# Antibody edits against a Rubrobacteraceae HMA domain

An aspartate on the target's first strand presents its negative charge to both chains of the starting antibody Fv. The target is an HMA domain-containing protein from Rubrobacteraceae. All structures and binding outcomes here are model predictions, not measurements.

Target sequence: MPDVTFLVSDFAGAEESEKLERALTRLEFVDLVNVDAEKGLIAVSYEGGEAELGRIESAIEEAGHTAEPSPGADPDVG

Starting design: VH: EVQLQQSGPELVKPGASVKISCKTSGYDFILFAIYWVKQSLGKSLEWIGGNIPAFGEPTYKQFFKGKATLTVDKSSSTAYMELRSLTSEDSAVYYCARDGSHRVNALYFWGQGTSVTVSS VL: DIVMTQSQKFMSTSVGDRVSVTCKSSQNVKNLVAWYQQKPGQSPKALIYSASNRASGVPDHFTGSGSGTDFTLTISNVQSADLAEYFCQQDRRRPRTFGGGTKLEIK

Structure prediction before any mutation:
């Protein structure tokens, strides 16, 4: 079960972060969501792989935010 | 280059506690979880738990709740595991590890291991 | 917890042979299985992720296959450097459990 931290800018306030948290927790494969709206950080613990990661990214974008998963230090080889 | 550098070997008596450090470099520490793995002699690898440094929210395999405590120090990019009330069953090599990229869900980066020996 | 079973604890082979290390999960884990190589005195090294994708720098004589509950790591044209222990791990659900390991010995 992967853990991913997103860098998400452009939070407008507590209402926007709560909306996003609810949208992510509604995904059936998401176990845990932690949001720090002030720092623009979202940590998501989820069941699955790349397909589920893509659905998380889409949910963030549909909520009106730009989502960038934290980059790995190594080049993507997969 | 991602590196995980663990503290040195520990030889301790039953009932003591130890705190193992895992100093990271080569990436942004707060953006990736650190996982901990136990390997007893002649036995398999056991996943102990993980800690997401951005939030300091540890998760544990149930067996290790109460035995292990996972913490982080963001200022030094260091993760810690404390093992309490040690018995001979806790003698093992302990690793810290990190997943690859978010699209590579395998433990890709490993510390060198910390040997803990509990002897009377 | 999902149990990962490697039924063969030891395998003996010769340089140039083809060997298959098997791993069975107690529940469906989709393709969310990783394989690790551990040489004596070293940390584990990731070989395969998501059942069949080779990790960076892993030689192409290592291949992973399987889905659901049955998984295989195949080592073709075994080399002396492949003397190691091999572990599967599932990553579908916490805890991220490992198989018991398979030690590959070379005659």
């Amino acid at each position: 079960m992967p853990d991913v931290t997103f860098l998400v800018s452009d939070f407008a306030g507590a209402e926007e972060s709560e909306k996003l948290e609810r949208a992510l927790t509604r995904l059936e494969f998401v176990d845990l969501v932690n949001v720090d709206a002030e720092k623009g950080l979202i940590a998501v613990s989820y069941e699955g792989g790349e397909a589920e990661l893509g659905r998380i990214e889409s949910a963030i974008e549909e909520a009106g935010h730009t989502a960038e998963p934290s980059p790995g230090a190594d080049p993507d080889v997969g | 280059e991602v590196q995980l550098q663990q503290s040195g070997p520990e030889l301790v008596k039953p009932g003591a506690s130890v705190k193992i450090s895992c100093k990271t470099s080569g990436y942004d520490f707060i953006l990736f979880a650190i996982y901990w793995v136990k390997q007893s002699l002649g036995k398999s690898l056991e996943w102990i738990g993980g800690n997401i440094p951005a939030f300091g929210e540890p998760t544990y395999k149930q067996f290790f709740k109460g035995k292990a405590t996972l913490t982080v120090d963001k200022s030094s990019s260091t993760a810690y595991m404390e093992l309490r009330s040690l018995t001979s069953e806790d003698s093992a090599v302990y690793y810290c590890a990190r997943d690859g990229s978010h699209r590579v869900n395998a433990l890709y980066f490993w510390g060198q291991g910390t040997s803990v020996t509990v002897s009377s | 917890d999902i149990v990962m079973t490697q039924s063969q604890k030891f395998m003996s082979t010769s340089v140039g042979d083809r060997v298959s290390v098997t791993c069975k999960s107690s529940q469906n884990v989709k393709n969310l299985v990783a394989w690790y190589q551990q040489k004596p005195g070293q940390s584990p090294k990731a070989l395969i992720y998501s059942a069949s994708n080779r990790a960076s720098g892993v030689p192409d004589h290592f291949t992973g296959s399987g889905s659901g509950t049955d998984f295989t790591l195949t080592i073709s044209n075994v080399q002396s450097a492949d003397l190691a222990e091999y572990f599967c791990q599932q990553d579908r659900r916490r805890p991220r459990t490992f198989g018991g390991g398979t030690k590959l010995e070379i005659k």

Antibody residues carry HC (heavy chain) or LC (light chain), and unprefixed residues are the target's. Numbering is sequential along each chain. Each mutant is made from, and compared with, the best design so far.

## 1. HC Y35F + LC L32Y

HC Tyr35 hydrogen-bonds to Asp3, and LC Leu32 rests on Gly48. What happens when one loses a hydroxyl and the other becomes aromatic?

Prediction: Computed binding goes down sharply, and no reliable pose emerges. Phenylalanine cannot keep the Asp3 bond, a plausible cause, though the bulkier LC Tyr32 may contribute.

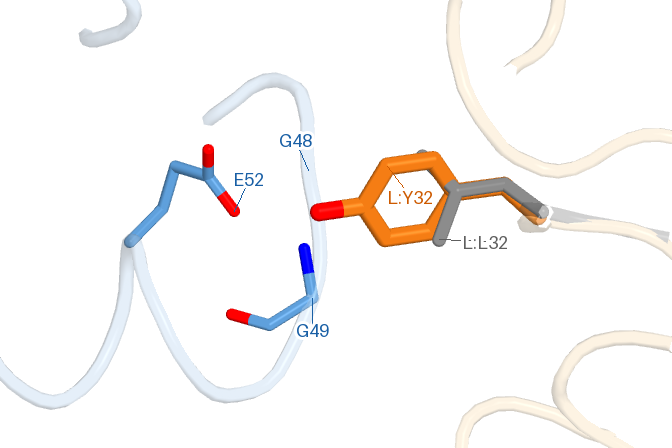
LC L32Y on the earlier design's pose near Gly48 and Glu52, with the old side chain gray, the new orange and target residues blue. These views use one predicted model apiece and draw its polar contacts as dashes; a bond that most other predictions lack is treated as absent in the text.

## 2. HC Y35K

How does lysine compare with HC Tyr35, the CDR-H1 partner of Asp3?

Prediction: The mutant ranks far worse, with no dependable placement. Opposite charge is not enough, suggesting that Asp3 favors a hydroxyl held on a rigid ring.

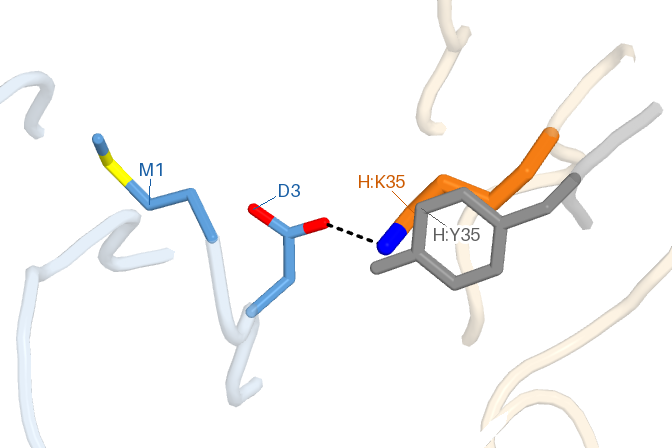
HC Y35K with Met1 and Asp3.

## 3. LC L32V + R92G + R94G

LC Leu32 touches Gly48. In CDR-L3, LC Arg92 salt-bridges Glu47, and LC Arg94 bridges Asp3 and Asp31. What does shrinking all three do?

Prediction: Computed binding is about level, and the starting design stays. LC Val32 keeps Gly48, LC Gly92 only grazes the target, and LC Gly94 hydrogen-bonds to Glu47 through its backbone. The lost salt bridges appear dispensable here.

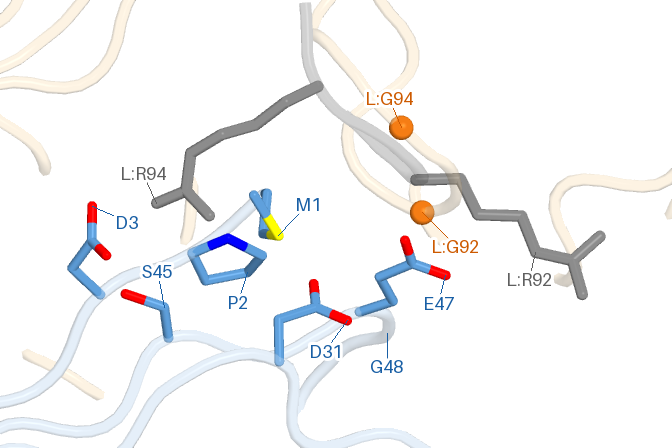
LC R94G + R92G with Asp3, Asp31 and Glu47.

## 4. HC F32H + LC D91F + R93H

HC Phe32 covers Ser70, Pro71 and Gly72, LC Asp91 hydrogen-bonds to Met1, and LC Arg93 bridges Glu47. How do three new rings fare?

Prediction: The mutant underperforms in silico, and its pose is uncertain. Lost polar contacts or poorer loop packing could be responsible.

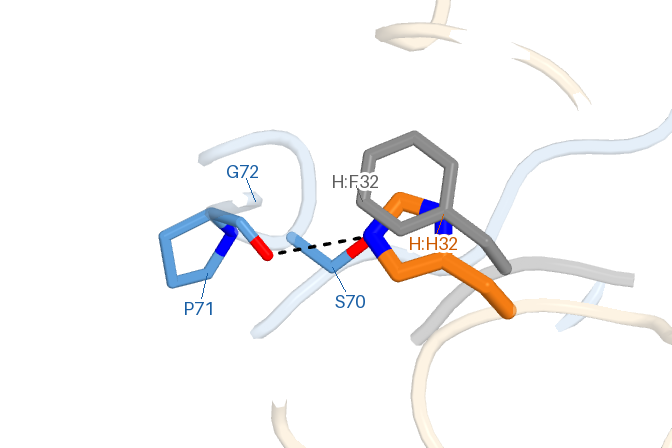
HC F32H with Ser70, Pro71 and Gly72.

## 5. HC E57N + H102R + LC D91S

HC Glu57 grazes Asn34, and LC Asp91 holds Met1. In CDR-H3, HC His102 touches Val4, Pro69 and Ser70. What follows from a more positive binder?

Prediction: Computed binding goes up, and all three edits carry forward. HC Arg102 lies against Val4, Phe6 and Ser70 and hydrogen-bonds to the backbones of Thr5 and Glu68. LC Ser91 keeps a backbone bond to Met1, while HC Asn57 stays peripheral. The charge shift probably suits this acidic target, though no edit is isolated.

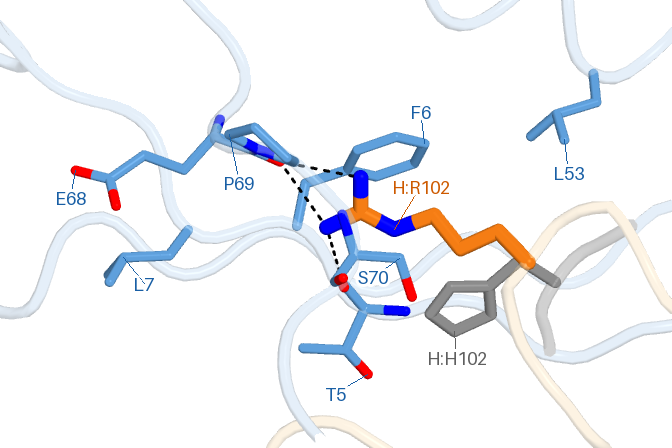
HC H102R with Thr5, Phe6, Glu68 and Ser70.

## 6. HC R102F + Y108E + LC L32P

HC Arg102 bonds to the target's backbone, HC Tyr108 rests on Pro75, and LC Leu32 covers Gly48 and Gly49. What happens when all three change character?

Prediction: The mutant is far less likely to bind, by the model, and has no trustworthy pose. Phenylalanine lacks arginine's hydrogen-bond donors, but the added acid or proline could also hurt.

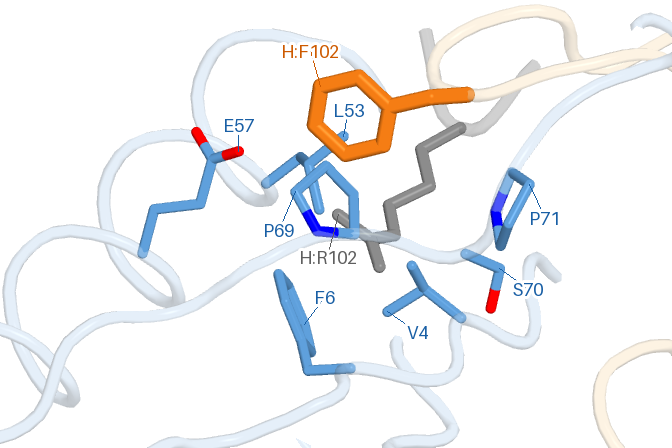
HC R102F with Val4, Phe6 and Ser70.

## 7. HC N57D + LC L32T + S56N

HC Asn57 brushes the target's Leu32 and Asn34, LC Leu32 covers Gly48 and Gly49, and LC Ser56 touches Pro75. What do these polar swaps do?

Prediction: The mutant ranks worse. LC Asn56 additionally reaches Asp76, LC Thr32 keeps only Gly48, and HC Asp57 remains marginal. The restored negative charge may be unfavorable, but the contacts give no clear explanation.

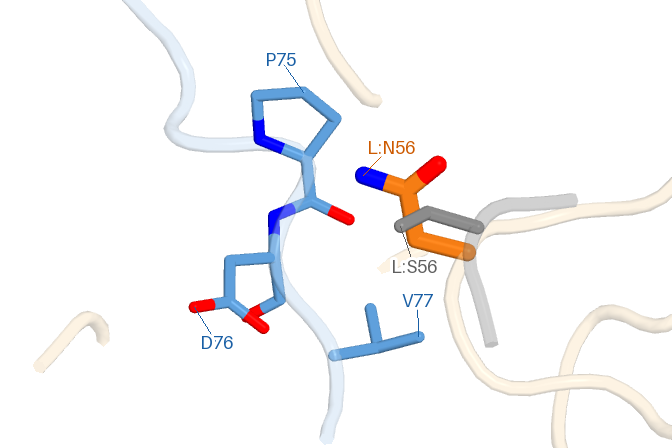
LC S56N with Pro75, Asp76 and Val77.

## 8. HC R102F + LC S91V

HC Arg102 bonds to Thr5 and Glu68, and LC Ser91 to Met1. How do hydrophobic replacements compare?

Prediction: Computed binding goes down steeply, leaving no credible pose. HC R102F, shared with mutant 6, is the leading suspect, although neither mutant tests it alone.

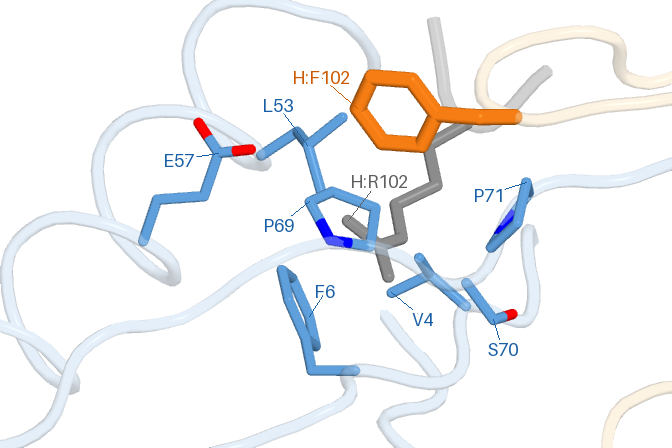
HC R102F with Val4, Phe6 and Pro69.

## 9. LC R92V

LC Arg92 now only skims Met1, Glu47 and Gly48. What does valine change?

Prediction: The mutant outperforms in silico and becomes the best design so far. LC Val92 is equally peripheral, but LC Arg94 gains a salt bridge to Asp31, so the benefit may be indirect.

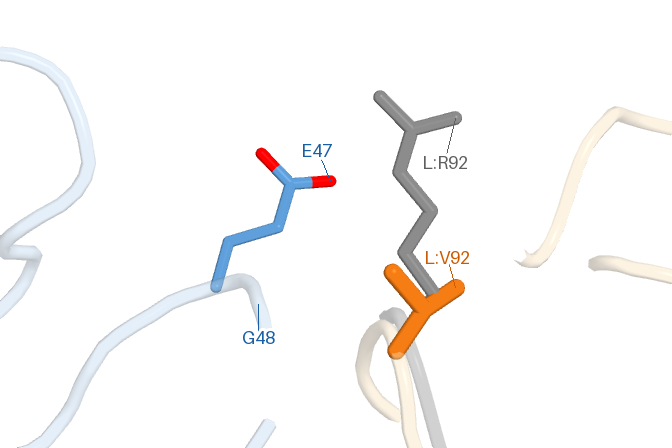
LC R92V with Glu47 and Gly48.

## 10. HC I52F + F55L + G56D

In CDR-H2, HC Ile52 touches Asp3, HC Phe55 covers Asn34 through Asp36 plus Leu41 and Ala43, and HC Gly56 makes no lasting contact. What does reshaping this loop do?

Prediction: Computed binding goes down. HC Phe52 spans Asp3, Val4, Thr5 and Ala43, and HC Leu55 shifts toward Val33 and Ser45. HC Asp56 finds no partner, and its charge may outweigh the broader packing.

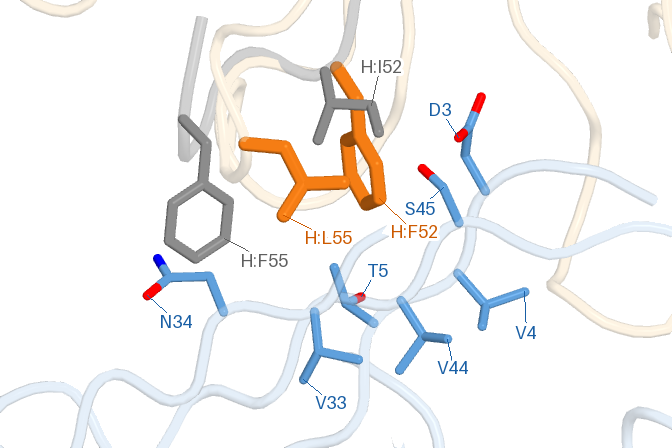
HC F55L + I52F with Asp3, Thr5 and Asn34, the old binder laid onto the new pose.

## 11. HC F55L + S101N + LC L32N

HC Phe55 lies across the strands around Asn34, HC Ser101 grazes Asp76, and LC Leu32 covers Gly48 and Gly49. How do a leucine and two amides fare?

Prediction: The mutant ranks better, and all three edits stay. HC Leu55 meets the target's Leu32, Val33, Asn34 and Ala43, HC Asn101 hydrogen-bonds to Asp74, and LC Asn32 makes only slight contact. HC Ala54 gains a backbone bond to Asn34, perhaps because its smaller neighbor lets the loop settle. Credit cannot be divided among the edits.

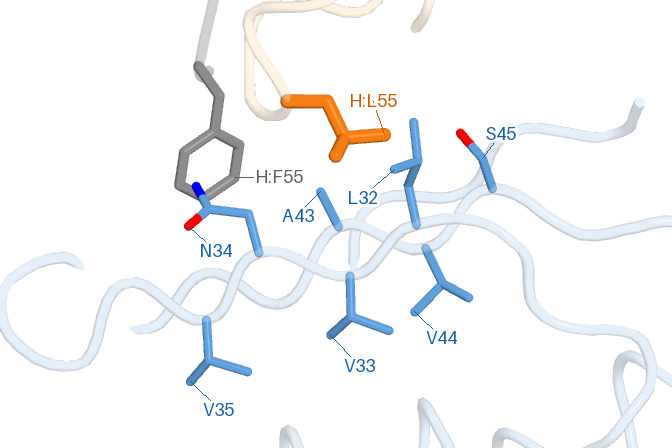
HC F55L with target Leu32, Val33, Asn34 and Ala43.

## 12. HC L31T + R98D + LC R54K

HC Leu31 rests on Pro71, while HC Arg98 and LC Arg54 have no persistent target contact. What do these three edits do?

Prediction: The mutant underperforms heavily in silico, with no convincing pose. Reversing the charge at the base of CDR-H3 may disturb that loop, and threonine offers less hydrophobic surface.

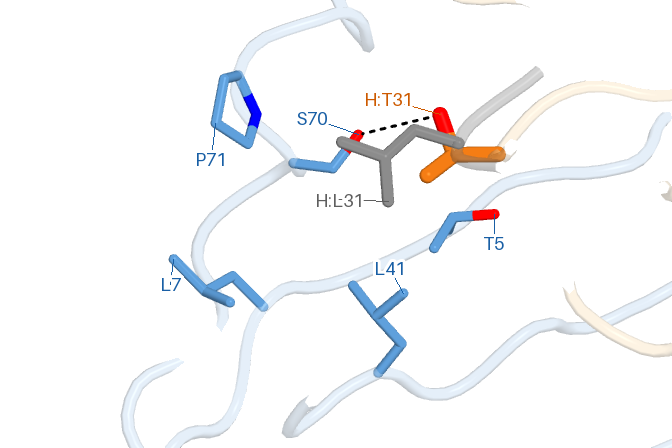
HC L31T with Thr5, Leu7 and Pro71.

## 13. HC L31F + R102K + LC R94F

HC Leu31 touches Pro71, HC Arg102 bonds to Glu68 and the target's Glu57, and LC Arg94 bridges Asp3. What follows from two rings and a lysine?

Prediction: The mutant ranks far worse and binds in a different modelled pose. HC Phe31 lies around Thr5, Asn34 and Leu41, LC Phe94 meets Asp74, and HC Lys102 merely brushes Glu68 and Pro69. Losing both arginines may release the original orientation.

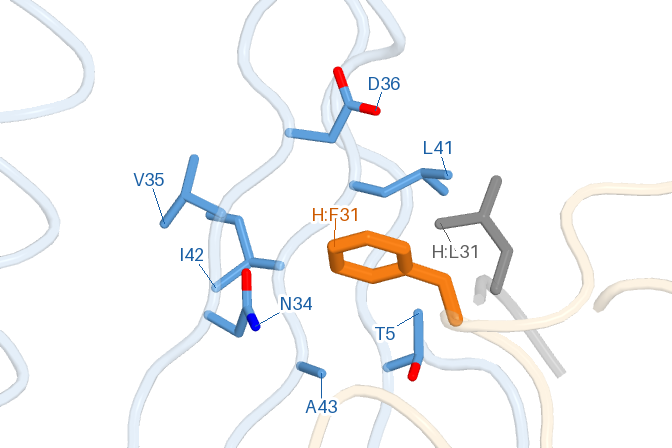
HC L31F with Thr5, Asn34 and Leu41, the old binder laid onto the new pose.

## 14. HC R102P + LC S91D

HC Arg102 combines packing on Val4 and Phe6 with polar bonds, while LC Ser91 now skims Pro2 and Gly48. How do proline and aspartate compare?

Prediction: By the model, the mutant is less likely to bind. HC Pro102 touches Val4, Pro69 and Ser70 but forms no polar bonds, a likely cost. LC Asp91 adds charge with little contact.

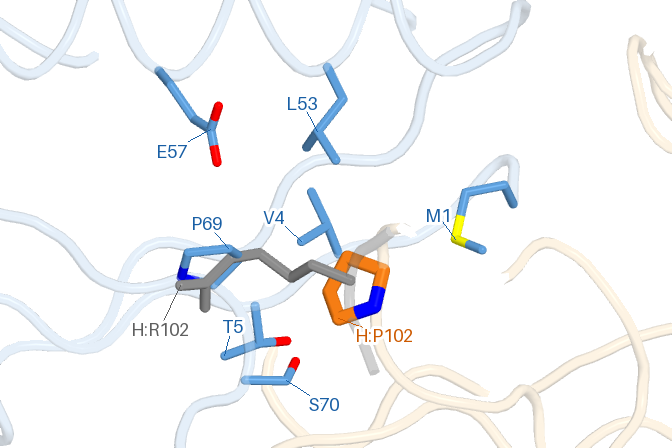
HC R102P with Val4, Pro69 and Ser70.

## 15. HC I52F + LC V92R

HC Ile52 touches only Asp3, and LC Val92 rests on Gly48 with a backbone bond. What do larger side chains do?

Prediction: Computed binding goes up, and both edits are kept. HC Phe52 covers Asp3 through Thr5 and Ala43, while LC Arg92 retains Gly48 and bridges Glu52. Either could help, and the changed surroundings may now suit the arginine removed in mutant 9. With HC Phe52 and HC Leu55 both accepted, HC G56D looks the likelier liability in mutant 10.

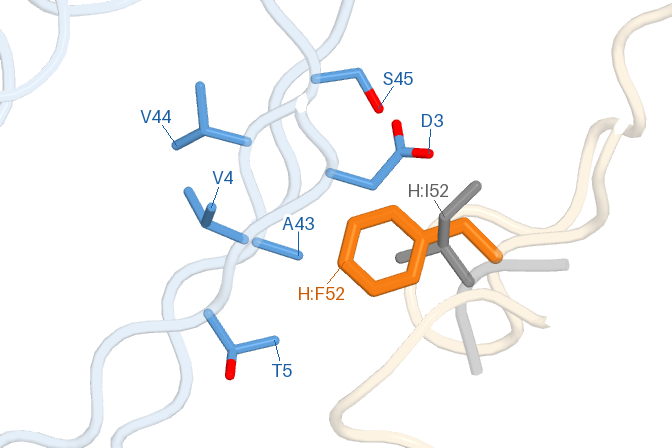
HC I52F with Asp3, Val4, Thr5 and Ala43.

## 16. HC A54Y

HC Ala54 hydrogen-bonds to Asn34 through its backbone. What does a tyrosine change?

Prediction: The mutant underperforms in silico. HC Tyr54 bonds to Asn34 and Asp36 and touches Leu41 and Ala43, but HC Leu55 loses Val33 and Ser45. The ring may displace its neighbor despite adding contacts.

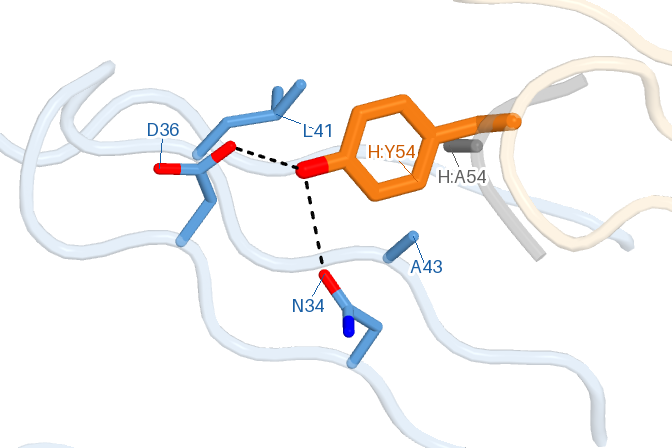
HC A54Y with Asn34, Asp36, Leu41 and Ala43.

## 17. HC A33P + R102P + Y108A

HC Ala33 touches Asp3, HC Arg102 holds Val4, Phe6 and Glu68, and HC Tyr108 now has no stable contact. How do two prolines and an alanine fare?

Prediction: Computed binding goes down markedly. HC Pro33 keeps Asp3, HC Pro102 loses Phe6 and the Glu68 bond, and HC Ala108 stays clear of the target. Altered loop shapes may compound the lost bond.

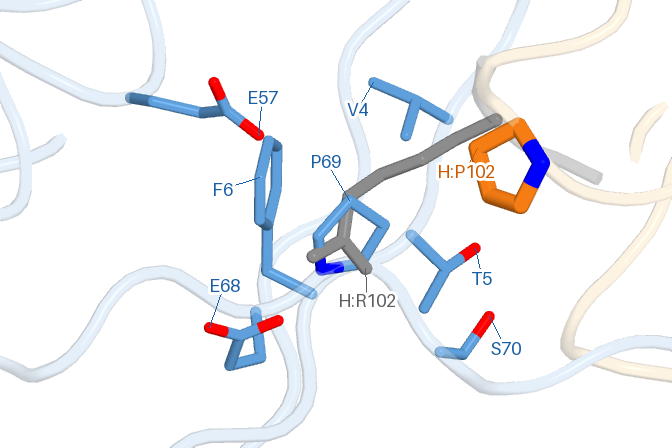
HC R102P with Val4, Phe6, Glu68 and Pro69.

## 18. HC R102S

HC Arg102 lies on Val4 and Phe6 and bonds to the Glu68 backbone. How does serine compare?

Prediction: The mutant ranks worse. HC Ser102 touches Val4 and Pro69 but misses Phe6 and Glu68. This lone edit suggests that a small polar group cannot replace arginine's reach and charge.

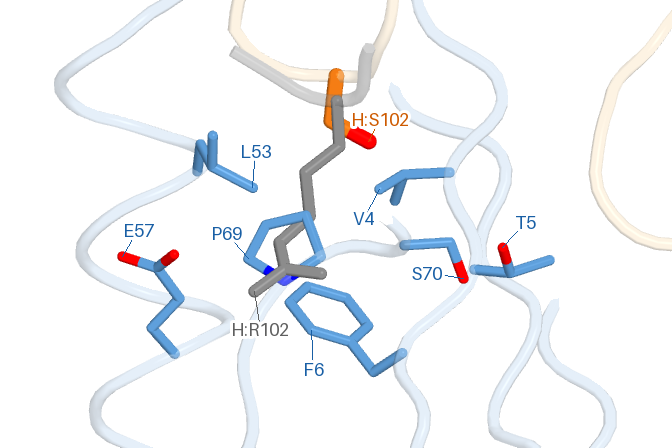
HC R102S with Val4, Phe6 and Pro69.

## What the target wants

Mutant 15 is the overall best, ranking far better than the start with a confidently predicted interface. It carries HC I52F + F55L + E57N + S101N + H102R and LC L32N + D91S.

Final design: VH: EVQLQQSGPELVKPGASVKISCKTSGYDFILFAIYWVKQSLGKSLEWIGGNFPALGNPTYKQFFKGKATLTVDKSSSTAYMELRSLTSEDSAVYYCARDGNRRVNALYFWGQGTSVTVSS VL: DIVMTQSQKFMSTSVGDRVSVTCKSSQNVKNNVAWYQQKPGQSPKALIYSASNRASGVPDHFTGSGSGTDFTLTISNVQSADLAEYFCQQSRRRPRTFGGGTKLEIK

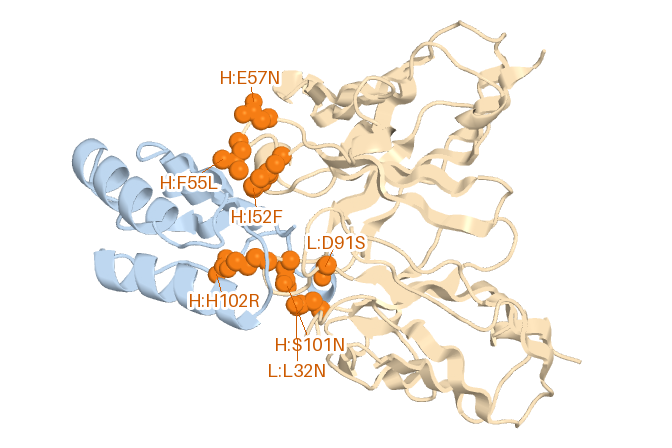
The whole final complex, target pale blue and binder pale orange, with side chains that differ from the start as orange spheres.

The predictions favor HC Tyr35 to hydrogen-bond Asp3, and HC Arg102 to cross Val4 and Phe6 and reach the Glu68 backbone. On the target's strands they favor hydrophobic cover from HC Leu31, HC Phe52 and HC Leu55, with small HC Ala54 bonding to Asn34. HC Arg103, LC Arg92 and LC Arg94 meet the target's Glu57, Glu52 and Asp31 respectively, although the light-chain salt bridges appear more negotiable.

The predictions disfavor replacing HC Tyr35 or HC Arg102 and putting tyrosine at HC position 54. Every mutant that adds an acid or a proline also ranks worse, though none tests such an edit alone.